User: The target is a DUF7662 domain-containing protein from Bacillus, possibly just one domain of it, and the binder is a nanobody. Where do they meet?

Target sequence: MNNINTENQYFSLQNFLGNWTEYSILLSFRQIEIIIGEALPEAAYKYQVWWVNSEISGSHASWWLDVGYEVTEVELGEFVNFRKI

Starting nanobody: QVQLQESGGGLVQAGGSLRLSCAASGITLSKYPVAWYRQTPGKQRERIAIILLFGATFYVDSVKGRFTISRDDAKNTMYLQMNSLIPEDTAVYYCNLRPITRESDTNFWGRGTQVTVSS

Backbone model:
């Protein structure tokens, strides 16, 4: 039954960020993939716009926005900074 | 007060090695992402290596395979091992802690240490 994996990827990042105790965290792309249990899409590696703090670029922004974080810095293919709003 | 102090710079022949150290006081290094930057005159400061809290490291292409960032939590010190040095590595090298708290809009920076690579 694979529906649990799809829910786990969204909830896993939300749970990780929701339990983070400091103001911000730098996560590598690889660490994000470990947390969500699957590879990030090609667009996340290629385009800064994939990481904008808006649902305009897709529902994946809810992964961090729904737990009160915003993306403040992206080095494509390397890391992302998440910071509390 | 947070203070970062670099050491280990100096003059070295091309092909040689140096190990830079950055000792921290007033702050626990292991709680921060840590980085090395370098700057040549007339150019912007460049991040050349970074180590994240969970151990991931990233290097700019010009130093990959030659430089290694590390830290020793017991000594509250970070390092940059620099091998196979070339004259283009000549620069002032700075250690840096990335902010993790609301109070820190500013990165913490060391004073810098000069590395000069002669041919």

Model: The site is a patch of beta strands with neighbouring loops and helices. The nanobody reaches it mainly through CDR2 and CDR3, with help from CDR1 and the framework. All structures and binding outcomes here are computed, not measured. Numbering is sequential along each chain, with no antibody scheme.

User: How would you tag the Pro99Ala design, in CDR3: better, worse or a tie?

Model: Worse, by prediction. The backbone of Pro99 hydrogen-bonds to target Ser24, while the alanine design has no reliable pose. Alanine could make the same bond, so the contacts don't explain the drop. The starting design remains the parent sequence.

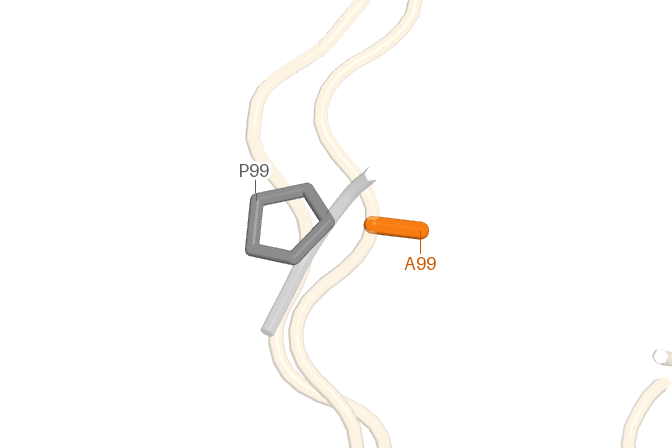
Pro99Ala, with the old side chain gray and the new one orange; target residues are blue in close-ups, but none is near enough to appear here. These views use one predicted model apiece and draw its polar contacts as dashes; the description keeps to bonds found in a majority of the models.

User: Is predicted binding better after Phe54Tyr and Ala56Ile in CDR2?

Model: No, it's worse, and the pose is uncertain. Phe54 normally nestles against target Phe16, Trp20, Ile25, Leu27 and Gln31, while Ala56 grazes target Ser28. A hydroxyl may suit that largely nonpolar patch poorly, or branched isoleucine may fit badly beside the serine. Neither change is kept.

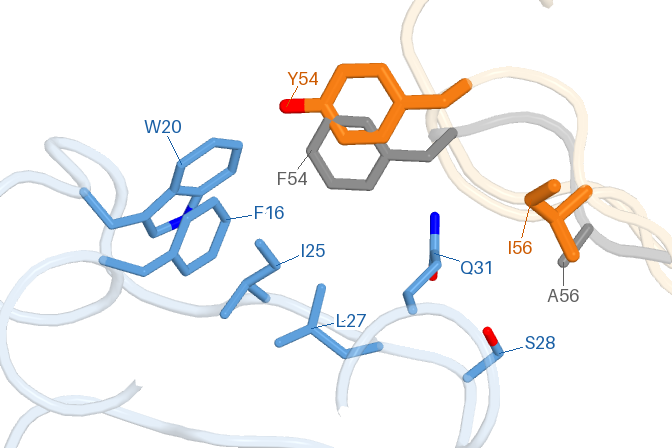
Phe54Tyr and Ala56Ile, with target Phe16, Trp20, Ile25, Leu27, Ser28 and Gln31.

User: Will Pro99Tyr with Thr101Ala let CDR3 engage the target more strongly?

Model: Yes, more strongly in the model. Position 99 loses its bond to target Ser24, and the tyrosine finds no stable contact. Ala101, where threonine only brushed the target, takes over from Ile100 the backbone hydrogen bond with target Tyr23. Ile100 now rests on target Ser24, and Arg102 trades contact with Tyr23 for a backbone bond to target Glu22. In CDR2, Leu52 also reaches target Phe79. The loop may sit more comfortably, though neither change can be credited alone. Both enter the parent sequence.

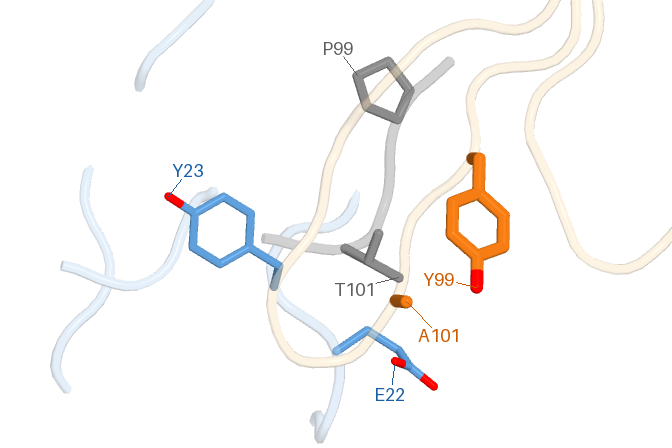
Pro99Tyr and Thr101Ala, with target Glu22 and Tyr23.

User: Is the effect of Leu52Val and Ile100Asn on predicted affinity positive, negative or null?

Model: Strongly negative, with no dependable pose. Leu52 lies against target Leu26, Ser28 and Phe79, and the shorter valine may not span them. Asparagine might also disturb the fit of position 100 at target Ser24. The pair is dropped.

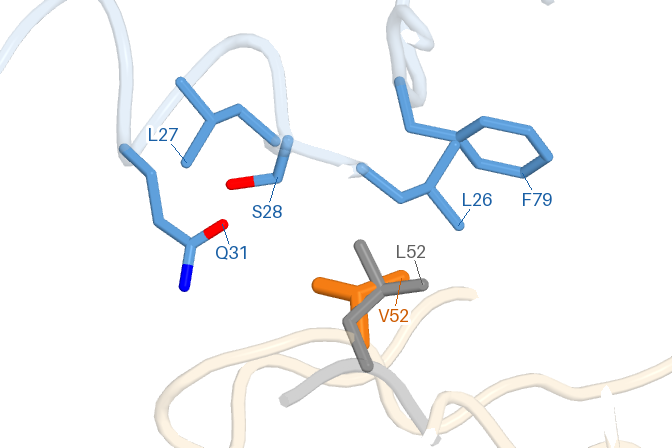
Leu52Val, with target Leu26, Leu27, Ser28, Gln31 and Phe79.

User: Do Phe58Leu in CDR2 and Ser104Thr in CDR3 raise, lower or preserve binding?

Model: They are predicted to preserve it. Leu58 keeps the ring's contacts with target Glu78 and Phe79 but loses Ser28, and position 104 still skims target Tyr23. Binder Leu53 gains a backbone bond to target Gln31, while Leu52, Phe54 and Arg98 each lose some packing. Leucine seems an adequate nonpolar substitute, but the parent sequence stays.

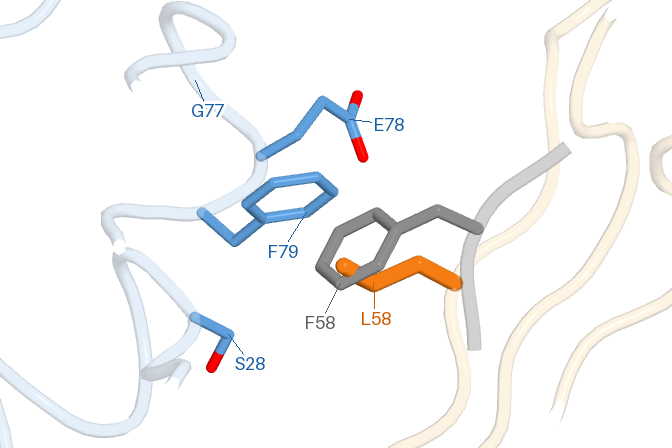
Phe58Leu, with target Ser28, Gly77, Glu78 and Phe79.

User: Should Phe54Ser with Ala101Ser be considered a gain-of-binding design?

Model: No, predicted binding falls sharply, and no clear pose emerges. Small, polar serine probably cannot cover target Trp20, Ile25, Leu27 and Gln31 as Phe54 does. Ser101 might also unsettle the backbone bond with target Tyr23. Both are discarded.

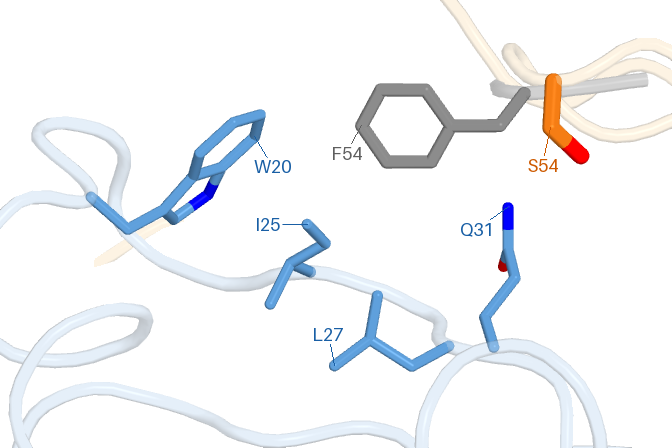
Phe54Ser laid onto the parent's pose, with target Trp20, Ile25, Leu27 and Gln31.

User: Better, worse or a tie for Arg98Phe in CDR3?

Model: Far worse in the prediction, with the pose unresolved. Arg98 leans on target Leu26 and forms a salt bridge with Glu73. Phenylalanine offers nonpolar surface but cannot pair with the acid, a likely reason for the loss. Arginine stays.

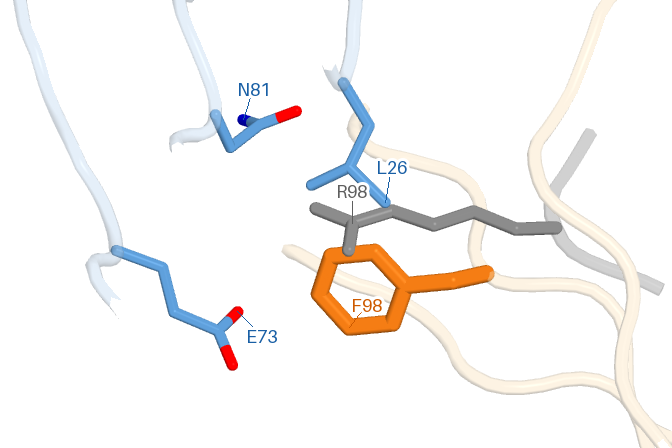
Arg98Phe, with target Leu26, Glu73 and Asn81.

User: Is binding better after Arg102Gly and Asp105Glu, both in CDR3?

Model: No, it's predicted to be much worse, without a trustworthy pose. In the parent sequence, the Arg102 backbone bonds to target Glu22, while Asp105 touches target Tyr23 and hydrogen-bonds to Ser24. Glycine may loosen the loop, or the longer glutamate may overshoot its partner. Neither is kept.

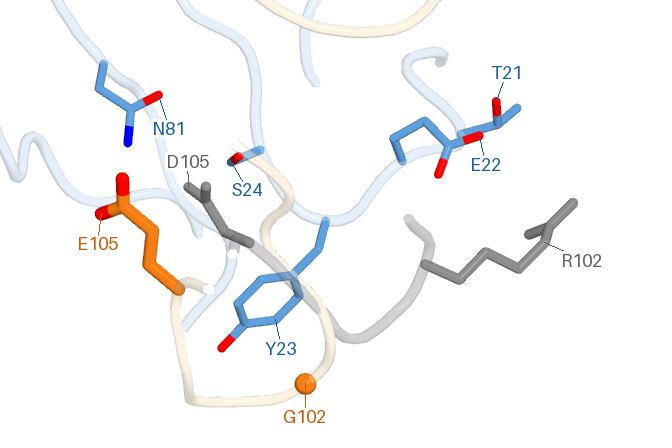
Arg102Gly and Asp105Glu, with target Thr21, Glu22, Tyr23, Ser24 and Asn81.

User: Will Ser104Leu let the binder engage more strongly?

Model: No, far less strongly in the model, and its placement is uncertain. Ser104 only skims target Tyr23, so the contacts don't explain a drop this large. A bulky nonpolar side chain may upset the loop's shape. Serine stays.

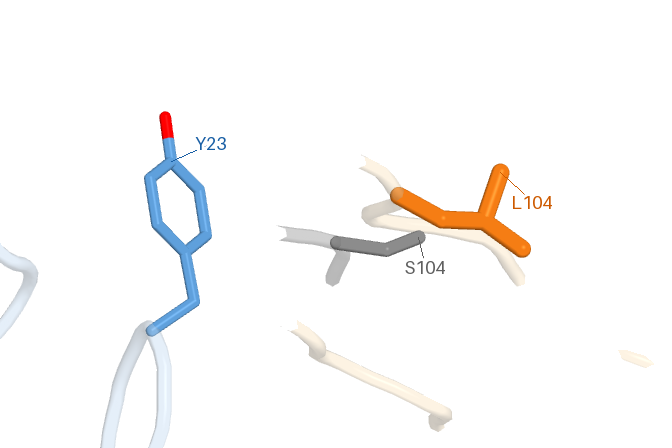
Ser104Leu laid onto the parent's pose, with target Tyr23.

User: What about Phe54His with Arg102Met: positive, negative or null?

Model: The computed effect is negative. His54 retains target Gln31 but loses Trp20, Ile25 and Leu27, whereas Met102 keeps the backbone bond to target Glu22. That suggests a smaller, more polar ring covers the nonpolar patch poorly, though the changes aren't separated. The parent sequence stands.

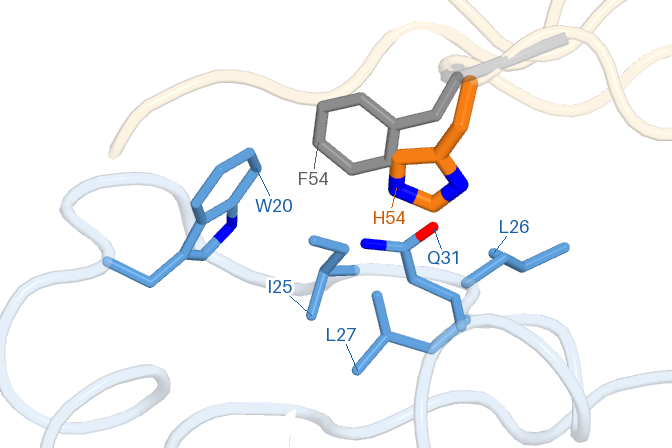
Phe54His, with target Trp20, Ile25, Leu26, Leu27 and Gln31.

User: Does Ile100Ser raise, lower or preserve binding?

Model: It raises predicted binding. Isoleucine simply rests on target Ser24, whereas serine hydrogen-bonds to the backbone of target Tyr23 and Ser24. A small polar side chain seems to suit this exposed backbone, even though binder Phe54 loses contact with target Trp20. Ser100 joins the parent sequence.

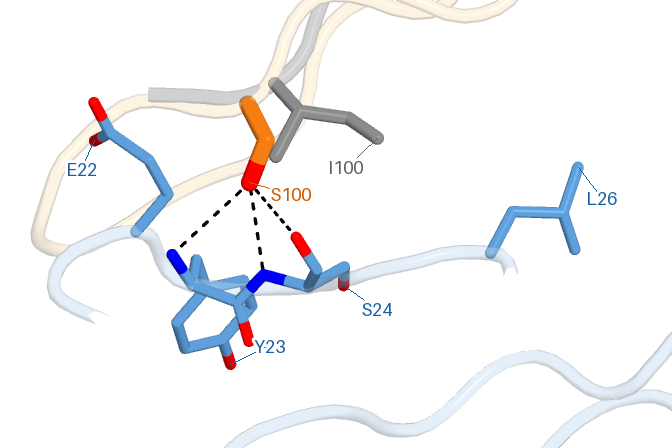
Ile100Ser, with target Glu22, Tyr23, Ser24 and Leu26.

User: Would Glu103Gln, in CDR3, count as a gain of binding?

Model: No, the prediction is neutral. Position 103 stays peripheral, brushing target Arg83 instead of Tyr23. Binder Ser100 and Ala101 lose their hydrogen bonds to Tyr23, but Ser100 and Arg102 settle against it and Ala101 bonds to Arg83. These shifts may roughly cancel, and the change isn't kept.

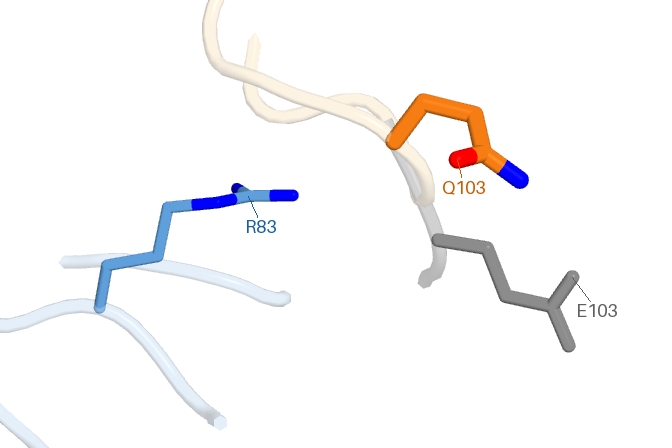
Glu103Gln, with the old binder laid onto the new pose, beside target Arg83.

User: Which tag fits Phe58Asn with Ser104Thr: better, worse or a tie?

Model: Much worse, as modelled, with no convincing pose. Phe58 covers target Ser28, Glu78 and Phe79, while Ser104 hardly meets the target. Thr104 is tolerated alongside Leu58, so suspicion falls on asparagine, probably too small and polar to lie against Phe79. The pair is dropped.

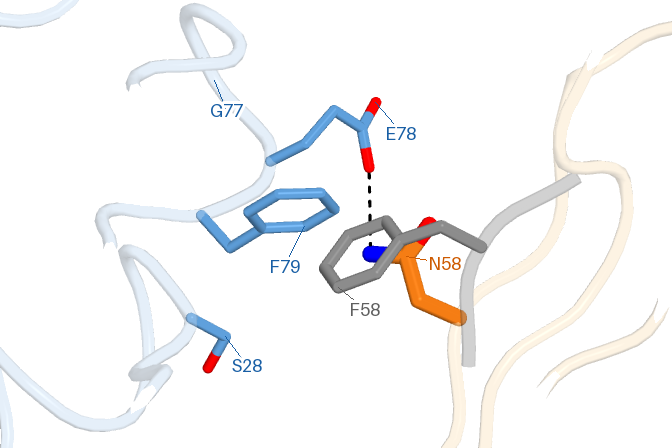
Phe58Asn, with target Ser28, Gly77, Glu78 and Phe79.

User: Is binding better after Ala56Asp in CDR2?

Model: Better, yes, according to the prediction. Alanine only grazes target Ser28. Aspartate hydrogen-bonds to it and forms a salt bridge with target Arg30, fitting snugly against both, which plausibly explains the gain. In CDR3, Ser100 trades its hydrogen bonds for close contact with target Tyr23 and Ser24, and the Ala101 backbone bonds to target Arg83. Asp56 enters the parent sequence.

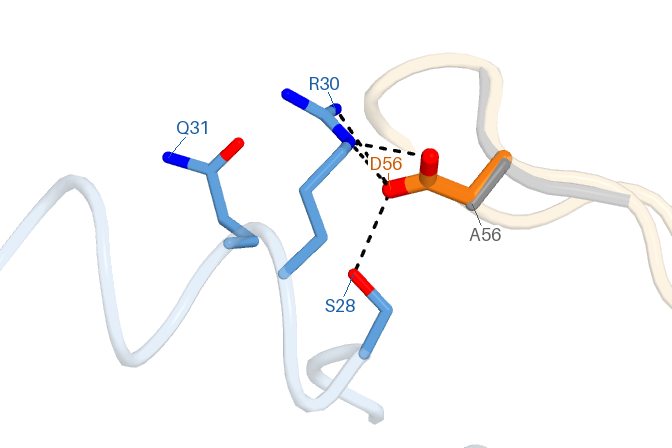
Ala56Asp, with target Ser28, Arg30 and Gln31.

User: Will Asp105Thr make the binder engage more strongly?

Model: No, less strongly by prediction. Asp105 now hydrogen-bonds to target Ser24 and Asn81 and forms a salt bridge with Arg83. Neutral threonine gives these up and only brushes Arg83, so the carboxylate appears to matter. Aspartate stays.

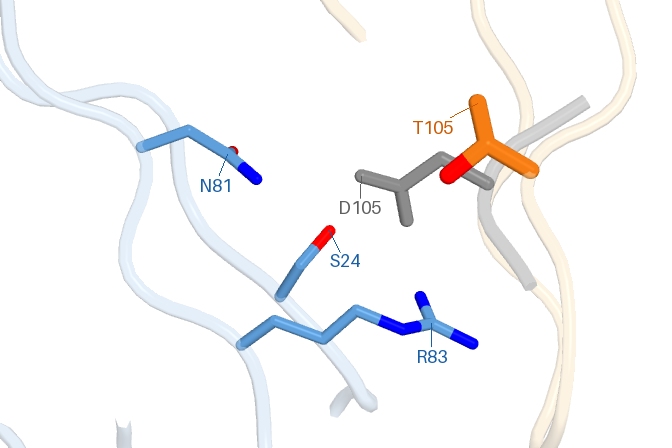
Asp105Thr, with target Ser24, Asn81 and Arg83.

User: Is the effect of Tyr59Leu, in CDR2, positive, negative or null?

Model: Null, as computed. Neither side chain makes a lasting contact with the target, which probably explains the tie. Framework Arg47 regains a contact with target Phe79, to no evident benefit. The parent sequence is unchanged.

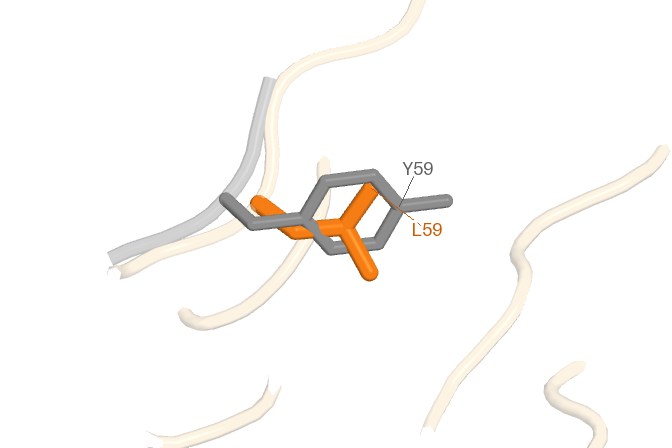
Tyr59Leu, with no target residue near enough to be drawn.

User: Do Ser100Asn and Arg102Gly raise, lower or preserve binding?

Model: They lower predicted binding. Where serine lies against target Tyr23 and Ser24, Asn100 hydrogen-bonds to their backbone. But Gly102 loses arginine's hydrogen bond and close fit with Tyr23, and positions 101 and 102 both lose their backbone bonds to target Arg83. Those losses may outweigh the new bonds, though neither change is isolated. Both are dropped.

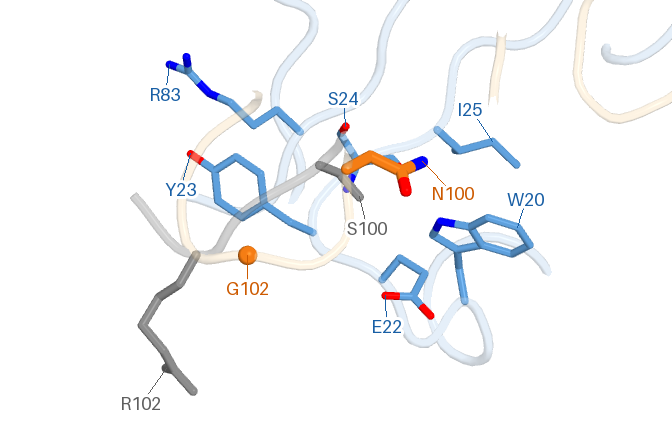
Ser100Asn and Arg102Gly, with target Trp20, Glu22, Tyr23, Ser24, Ile25 and Arg83.

User: Should Arg102Glu be considered a gain-of-binding design?

Model: No, it's predicted to be neutral. Glutamate loses the hydrogen bond to target Tyr23 but still lies against that residue and keeps the backbone bond to target Arg83. Having a side chain there seems to matter more than its charge. Arg102 stays.

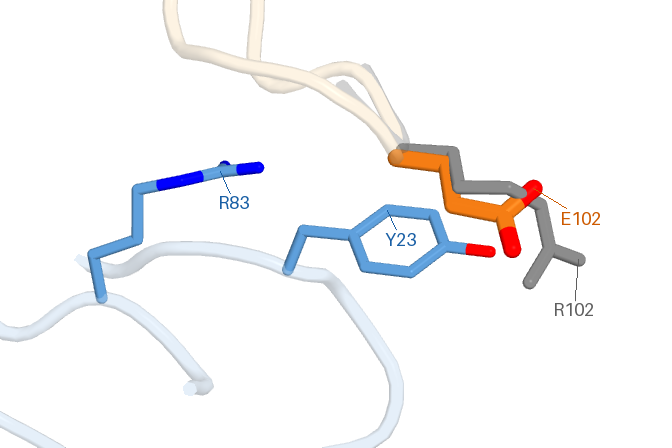
Arg102Glu, with target Tyr23 and Arg83.

User: Which design is best overall?

Model: The one carrying Ala56Asp, Pro99Tyr, Ile100Ser and Thr101Ala. It is predicted to bind far better than the starting nanobody, with a confidently modelled interface.

Final nanobody: QVQLQESGGGLVQAGGSLRLSCAASGITLSKYPVAWYRQTPGKQRERIAIILLFGDTFYVDSVKGRFTISRDDAKNTMYLQMNSLIPEDTAVYYCNLRYSARESDTNFWGRGTQVTVSS

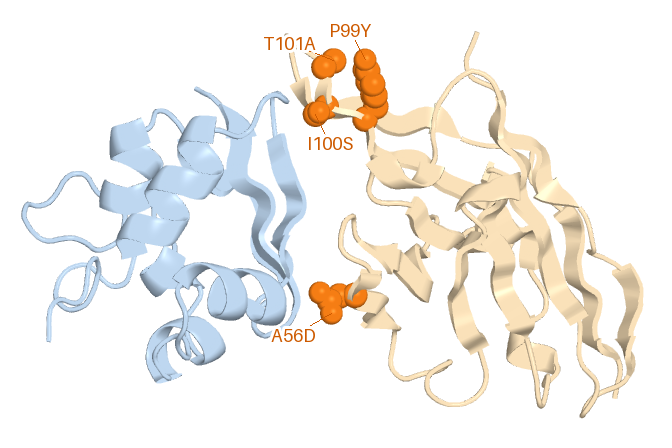
The whole final complex, with the target pale blue, the binder pale orange and side chains that differ from the start as orange spheres.

User: So what does this target want from a binder?

Model: The predictions favor a nonpolar CDR2 surface flanked by matched charges. Binder Leu52 covers target Leu26, Ser28 and Phe79, Phe54 meets target Phe16, Leu27 and Gln31, and position 58 suits phenylalanine or leucine against target Phe79. Designs that put smaller or more polar residues at these positions mostly fare worse, though always alongside a second change.

For charge pairing, the predictions favor binder Asp56 at target Arg30, Arg98 at target Glu73 and Asp105 at target Arg83, each supported by a single change. Framework Arg47 also pairs with target Glu75, but is untested.

Along target Tyr23 and Ser24, they favor a small polar residue at binder position 100, in a loop carrying Tyr99 and Ala101, and a long side chain of either charge at 102. Positions 59 and 103 tolerate the changes tried. They disfavor removing the charge at 98 or 105, alanine at 99, leucine at 104 and, less certainly, glycine at 102.